The target was a DUF4440 domain-containing protein from an Acidobacteriota bacterium.

Target sequence (possibly a single domain of the protein): MVESSEEDAKQKTGWGKAAKVSLGVLGGLSLLMGYISAAGMKESEIEADARRPVDDFFSALNARDLERGRRTLHYPHIQIAGSDVSILQDPESFQIDFQALAGEGWTYSTLDSCTMRQFCEDKVHFELQFSMHQANDSRYATYQALWVVTCLDGVWGVQCRSIFPSGLRFS

Starting nanobody binder (both chains are numbered sequentially): QVQLQESGGGLVQPGGSLRLSCAASGSISLGMNRGWYRQPPGKQREWVATIHGFGSVKYADSVKGRFAISRDNAKNTVYLQMNDLKPEDTAVYYCNARIDFFESWGQGTQVTVSS

This is the structural model for those sequences.
Amino acid sequence: MVESSEEDAKQKTGWGKAAKVSLGVLGGLSLLMGYISAAGMKESEIEADARRPVDDFFSALNARDLERGRRTLHYPHIQIAGSDVSILQDPESFQIDFQALAGEGWTYSTLDSCTMRQFCEDKVHFELQFSMHQANDSRYATYQALWVVTCLDGVWGVQCRSIFPSGLRFS
Amino acid sequence: QVQLQESGGGLVQPGGSLRLSCAASGSISLGMNRGWYRQPPGKQREWVATIHGFGSVKYADSVKGRFAISRDNAKNTVYLQMNDLKPEDTAVYYCNARIDFFESWGQGTQVTVSS
Repeated sequence: MVESSEEDAKQKTGWGKAAKVSLGVLGGLSLLMGYISAAGMKESEIEADARRPVDDFFSALNARDLERGRRTLHYPHIQIAGSDVSILQDPESFQIDFQALAGEGWTYSTLDSCTMRQFCEDKVHFELQFSMHQANDSRYATYQALWVVTCLDGVWGVQCRSIFPSGLRFS
Repeated sequence: QVQLQESGGGLVQPGGSLRLSCAASGSISLGMNRGWYRQPPGKQREWVATIHGFGSVKYADSVKGRFAISRDNAKNTVYLQMNDLKPEDTAVYYCNARIDFFESWGQGTQVTVSS
């Protein structure tokens, strides 16, 4: 009694190869499209998640809500203003005197642009511009900045704010 | 980290003058705004004057024409010249340094205007 391994191999090889090759090509294209879509969705999710503490920071300060503003930051938090560096070890170290800020003419800020320049799963570099406005809505200061947003234990927060002085020009 | 120290406060008669100084220790960015604030007895801290990083100045209405803010970058020092002082100018005067939301404050100097 001889089971035909040649017939089984012929059917499996001929039919299986054609089906595997055709399925492999279609499966490969489907996996590539799925990979491209998943990579695009992951990048979009990272940007959206990292943007949240940035948007919340400006919203909190415009509402004069210092505690909500503090919660958008990670600690230790690094501030770089021109060449001046400060490290805020805890939320209490982040202070804004809103009455004093209003004395300089401030009423609210706008986030004019926020562009993700570099990213990975747990870190984003945003290039941003924001402006300071008076009560009559006139813009009196505009800053260019780099903000570093990190994900620590599943929580996105602003780890570093690096800011150019207002009115700096490069020629 | 920038540290600020005010000096020049004291007791003065109405109509008199004082010059407050705010020295900064360490390097300070030329882009930082420097300001003076005051806290009268039992009242909230109020803005007095600002000199912006690019040299423009602003004053509260209550001190315009009487107070002058100036800066000496070589000495890292900001001044508040206070003329024609009134009893209502009695307060603890604080200086600050700010760029956007980054700020540092001094400890304050007492100014008392009374006869």

All structures and binding effects described here were predicted by computation, and none is an experimental finding.

## Mutant 1: F102->L

In the starting design, which served as the first lead, binder F102 in CDR3 rested against target strand residues Q79 and A81. Predicted binding after F102->L was on par with that of the current lead. Leucine kept the contact with Q79 but lost A81. Elsewhere, the backbone of binder Q1 gained a hydrogen bond to target D84, and binder W105 parted from target D97. An aromatic ring therefore appeared dispensable at position 102. The lead was unchanged.

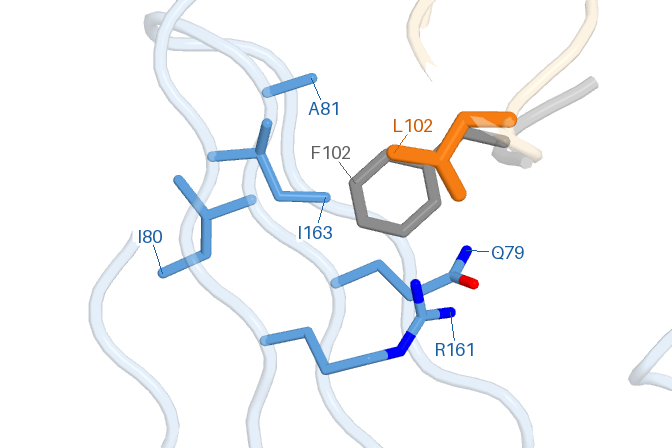
F102->L is shown near target Q79, A81 and I163, with the old side chain in gray, the new one in orange and target residues in blue. These views use one predicted model apiece and draw its polar contacts as dashes; the description keeps to bonds found in a majority of the models.

## Mutant 2: S27->N/F102->P

Binder S27 in CDR1 only grazed target D84, while F102 lay against target Q79 and A81. The S27->N/F102->P mutant was predicted to perform far worse than the current lead. No reliable binding mode emerged, so new contacts could not be assigned. Proline restricts the backbone and lacks an amide hydrogen, and may have distorted CDR3, although a contribution from S27->N could not be excluded. Neither substitution was kept.

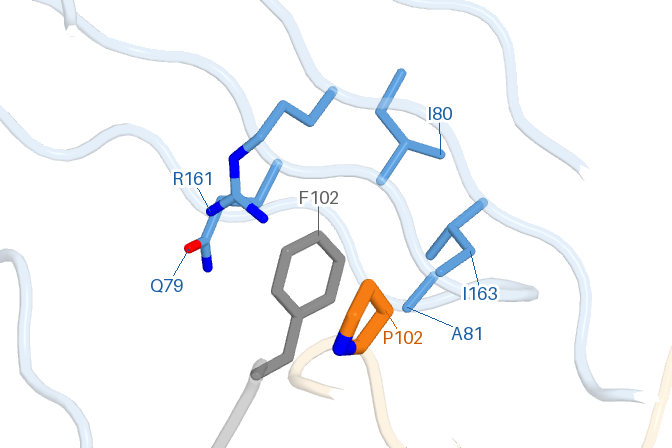
F102->P is shown with target Q79, I80 and A81.

## Mutant 3: N33->H

Binder N33 in CDR1 made marginal contact with target E104. After N33->H, computed affinity held at about the level of the current lead. The histidine formed a hydrogen bond to target Y143, binder H52 formed one to the backbone of target E104, and binder Q1 and V2 engaged target D84. However, binder E103 and W105 both lost contact with target D97. These gains and losses may have cancelled, and the lead stayed the same.

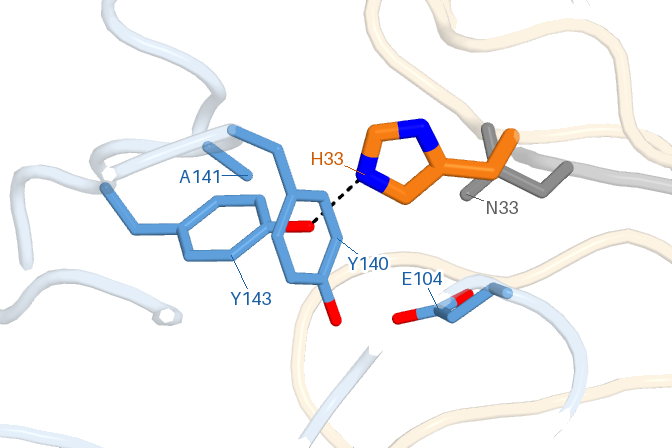
N33->H is shown with target E104, Y140, A141 and Y143.

## Mutant 4: F54->S/R98->V/F102->K

Binder F54 in CDR2 leaned on target S166, and F102 on target Q79 and A81. Binder R98 in CDR3 lay along target L101 and formed a salt bridge with target E104. With F54->S/R98->V/F102->K, the modelled hold on the target loosened sharply relative to the current lead. The binder could not be placed with confidence. Valine has neither the charge nor the reach to bridge to E104, which offered one explanation, but the three substitutions could not be separated here. The mutant was set aside.

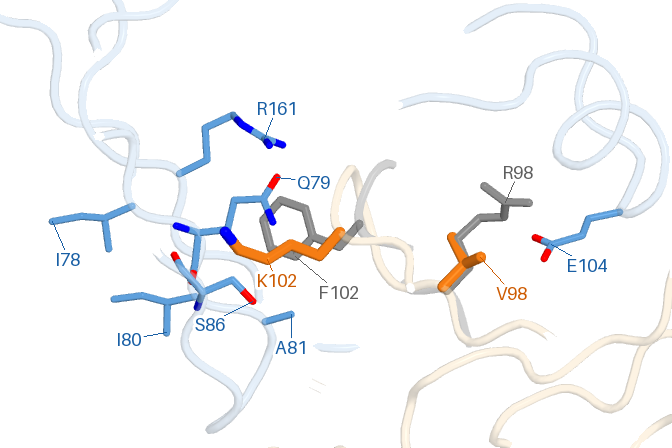
F102->K and R98->V are shown with the mutant laid onto the earlier design's pose, beside target Q79, A81, S86 and E104.

## Mutant 5: R98->K

This substitution retained the positive charge of binder R98, which contacted L101 and paired with E104 on a target helix. In the predictions, the binder bearing R98->K underperformed the current lead by a wide margin, and no dependable complex was obtained. Because this was the only change, charge alone was evidently insufficient. Arginine's longer reach and flat guanidinium group, which can donate several hydrogen bonds, probably mattered for meeting E104 or supporting the shape of CDR3. R98 was retained.

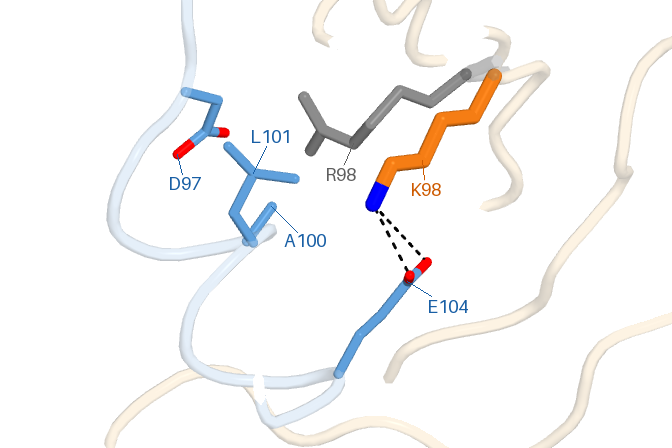
R98->K is shown with target D97, A100, L101 and E104.

## Mutant 6: H52->S/F54->Y/R98->K

In CDR2, binder H52 brushed target E104 and F54 contacted target S166, while binder R98 supplied the salt bridge to E104. Predicted binding after H52->S/F54->Y/R98->K was far worse than that of the current lead. The binding mode was again uncertain. R98->K had produced a similar loss on its own, so the result showed only that the two CDR2 substitutions did not rescue it. None was adopted.

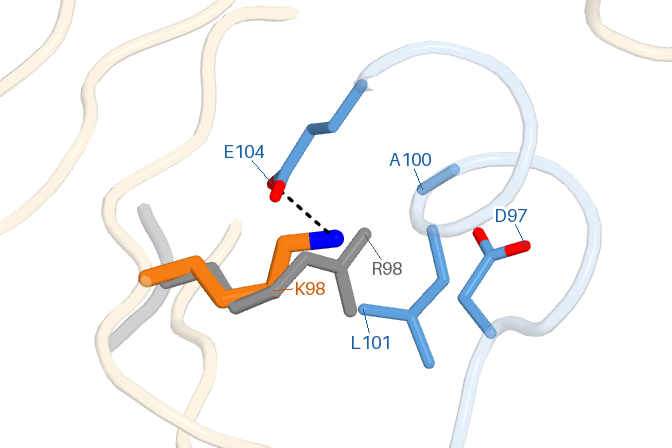
R98->K is shown with target residues D97, A100, L101 and E104 alongside.

## Mutant 7: S27->N/I28->F/N33->Y

All three positions lay in CDR1 at the fringe of the interface, with binder S27 and I28 just reaching target D84 and binder N33 just reaching target E104. Against the target, the S27->N/I28->F/N33->Y mutant was computed to perform worse than the current lead. It had no well-defined placement, and the faint original contacts did not explain the loss. Two added aromatic rings may have crowded the loop, but S27->N, shared with mutant 2, also remained a possible cause. The lead was unchanged.

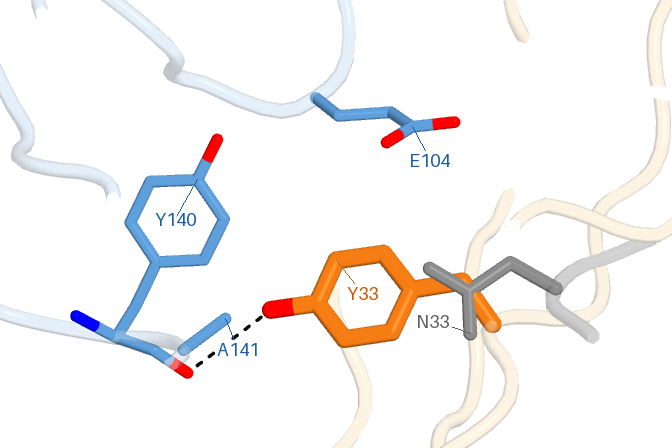
N33->Y is shown with target E104, Y140 and A141.

## Mutant 8: R98->P

Proline replaced binder R98, the partner of target L101 and E104. As a result of R98->P, predicted affinity fell far below that of the current lead, and no trustworthy arrangement of the two chains was found. Proline cannot form the salt bridge and would also constrain the base of CDR3. Together with the lysine and valine mutants, this suggested a specific need for arginine, which stayed in place.

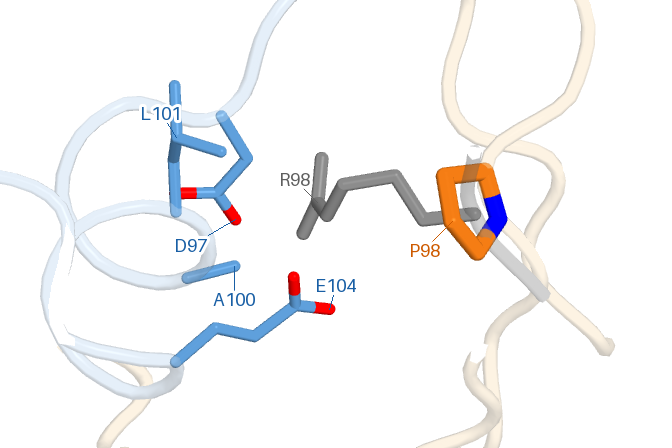
R98->P is shown with the mutant laid onto the earlier design's pose, near target D97, A100, L101 and E104.

## Mutant 9: E103->F

Binder E103 in CDR3 formed a hydrogen bond with the backbone of target D97. With E103->F, the modelled hold on the target tightened relative to the current lead. The new ring settled against target D97, A100 and L101. Binder F101 gained target F130 but lost target L101 and W106, and binder R98 also gave up L101. The improvement probably came from covering the nonpolar helix surface at A100 and L101 while removing a negative charge near D97. This mutant became the current lead.

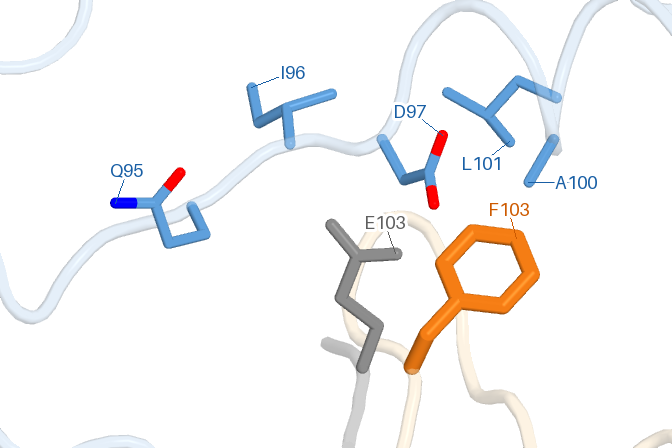
E103->F is shown with target I96, D97, A100 and L101.

## Mutant 10: D100->F/F103->L

In the current lead, binder D100 in CDR3 contacted target F130 and Y143, hydrogen-bonded to Y143 through its backbone and formed a salt bridge with target R161. Binder F103 covered target D97, A100 and L101. The binder bearing D100->F/F103->L was predicted to underperform the current lead.

The binder shifted on the target. Its F100 reached target L61, F130, M132 and I163 but lacked both polar interactions, and its L103 only skimmed target D97. Binder N33 gained a hydrogen bond to target E104, while binder W47, I99 and F101 lost target E104, I163 and F130, respectively. The bulky ring at 100 may have displaced CDR3, or leucine may have been too small to cover the helix. Both substitutions were dropped.

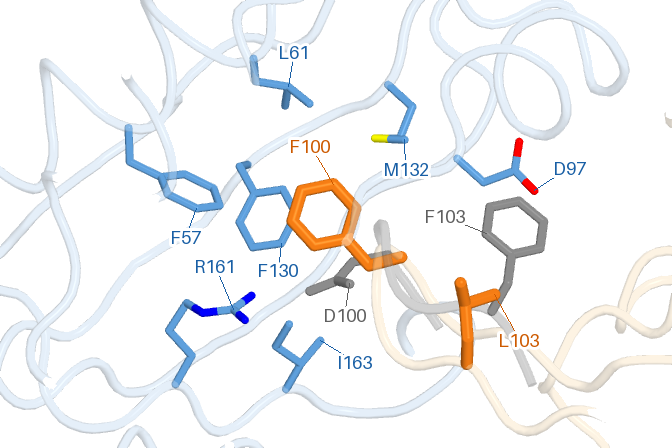
D100->F and F103->L are shown with target L61, D97, F130, M132, R161 and I163.

## Mutant 11: N33->I

Binder N33 now made only slight contact with target Y143. Computed binding after N33->I was on par with that of the current lead. Isoleucine remained at the margin, near target A141 and Y143, while binder F101 exchanged target F130 and M132 for F94 and L101. As with histidine, a new side chain here brought no net gain, probably because the position was peripheral. The substitution was not carried forward.

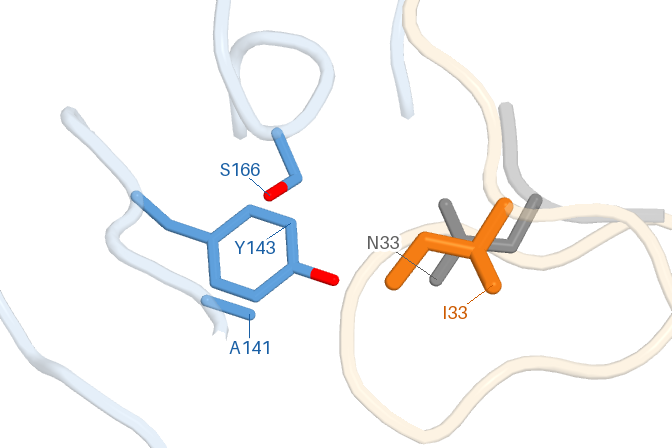
N33->I is shown with target A141, Y143 and S166.

## Mutant 12: F54->P/I99->V/F101->L

Binder F54 lay against target G167, and binder I99 in CDR3 against target A81, Y143, I163 and P165. Binder F101 occupied a hydrophobic pocket formed by target F57, F58, L61, I96, F130 and M132. The F54->P/I99->V/F101->L mutant was predicted to perform about as well as the current lead.

P54 made no lasting contact, and V99 kept only target A81 and P165. The new leucine touched target F57, L61, I96 and L101, and binder R45 gained a salt bridge with target D97. Smaller hydrophobic residues thus seemed tolerable at 99 and 101, though the salt bridge may have offset some lost packing. The lead did not change.

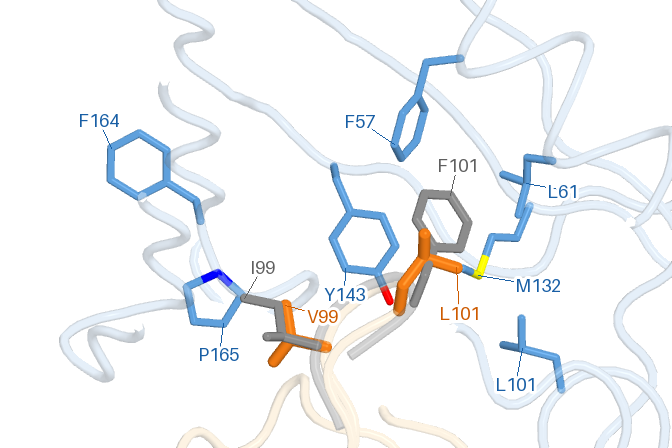
F101->L and I99->V are shown with target F57, L61, L101, Y143 and P165.

## Mutant 13: S29->W/F103->Y

Binder S29 in CDR1 lightly touched target P165, and binder F103 sat on target D97, A100 and L101. Following S29->W/F103->Y, predicted affinity decreased relative to the current lead.

W29 contacted target G82 and P165, while Y103 kept D97 and A100 but lost L101. Binder T50, H52 and R98 picked up target E104, Y140 and L101, respectively, but binder W47 lost target E104 and binder I99 lost target A81 and I163. Tryptophan may have pushed I99 away from the sheet, or the tyrosine hydroxyl may have suited the helix surface poorly. Neither substitution was isolated, and neither was kept.

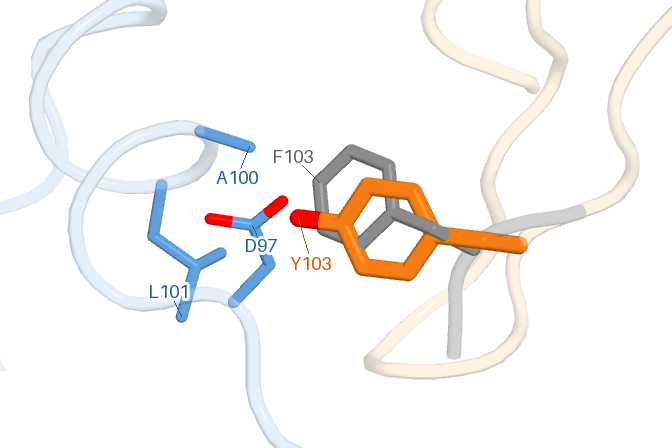
F103->Y is shown with target D97, A100 and L101.

## Mutant 14: N33->D/H52->M/D100->G

Binder N33 and H52 grazed target Y143 and Y140, respectively. Binder D100 contacted target F130 and Y143, with a backbone hydrogen bond to Y143 and a salt bridge to target R161. With N33->D/H52->M/D100->G, the hold on the target was modelled as tighter than that of the current lead.

D33 and M52 remained marginal. G100 lost the side-chain contacts, including the salt bridge, but kept the backbone bond to Y143. Binder F101 added target L101 and W106, and binder R45 paired with target D97. Glycine may have let CDR3 seat better while sparing the cost of burying a carboxylate, although no substitution could be credited individually. All three entered the current lead.

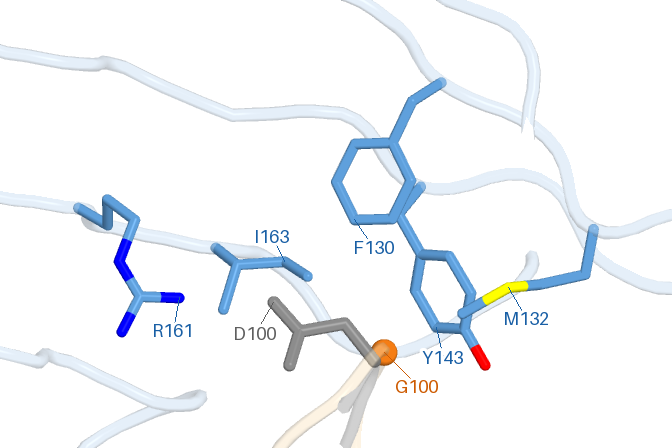
D100->G is shown with target F130, Y143, R161 and I163.

## Mutant 15: I28->T

Binder I28 in CDR1 had no persistent contact with the target in the current lead. The binder bearing I28->T was predicted to perform like that lead. T28 formed a backbone hydrogen bond to target S83, while binder R98 lost its packing against target E104. An extra bond at this loosely engaged edge apparently added little, and the substitution was not retained.

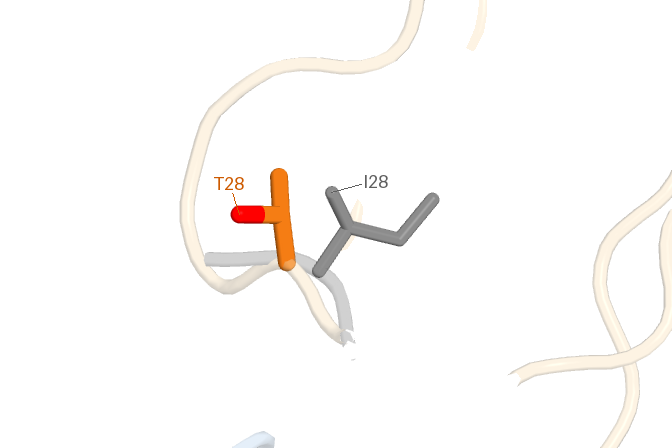
I28->T is shown with no target residue close enough to be drawn.

## Mutant 16: F54->S/F102->K

Binder F54 rested on target S166 and G167, and binder F102 on target Q79 and A81. Predicted binding after F54->S/F102->K was better than that of the current lead.

S54 had no steady partner. K102 kept target Q79 and added a salt bridge with D84 and a hydrogen bond to S86. Binder S27 and T50 gained contacts with target D84 and E104, respectively, although binder Q44 lost target Q99 and binder D33 came near the like-charged E104. Lysine plausibly matched this polar, acidic patch better than phenylalanine, but its effect was not separated from that of F54->S. Both substitutions had appeared in mutant 4, which pointed to R98->V as the likely problem there, albeit in a different background. Both were now carried forward.

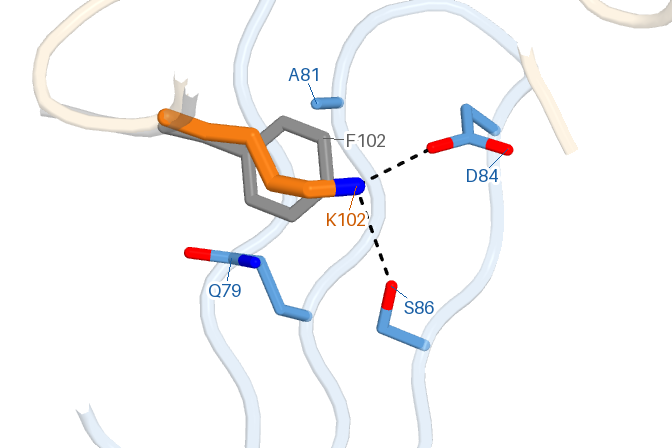
F102->K is shown with target Q79, A81, D84 and S86.

## Final design and target preferences

Mutant 16 was the best design overall, carrying N33->D/H52->M/F54->S/D100->G/F102->K/E103->F. It was predicted to bind far better than the starting nanobody, with a confidently modelled interface.

Final sequence: QVQLQESGGGLVQPGGSLRLSCAASGSISLGMDRGWYRQPPGKQREWVATIMGSGSVKYADSVKGRFAISRDNAKNTVYLQMNDLKPEDTAVYYCNARIGFKFSWGQGTQVTVSS

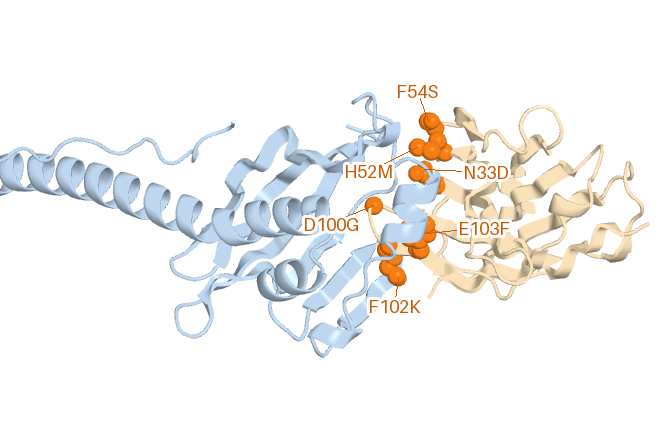
The whole final complex is shown with the target in pale blue, the binder in pale orange and side chains that differ from the start as orange spheres.

The predictions favored an interface carried by binder positions 98 to 103 in CDR3. They favored arginine at 98, facing target E104, and a hydrophobic residue at 99, over target A81, Y143, I163 and P165. Glycine suited position 100, where the backbone bonded to target Y143. Position 101 called for a hydrophobic side chain in the pocket around target F57, L61 and I96, with phenylalanine filling more of it than leucine. Lysine at 102 complemented target D84 and S86, and phenylalanine at 103 covered target A100 and L101. Binder framework residues Y37, R45, W47 and W105 supported these contacts along target residues 97 to 104.

The predictions most clearly disfavored replacing binder R98, even with lysine, and preferred phenylalanine to the original glutamate at 103. On weaker evidence from combined substitutions, they also disfavored proline at 102, a bulky ring at 100, leucine or tyrosine at 103, and large aromatic residues in CDR1.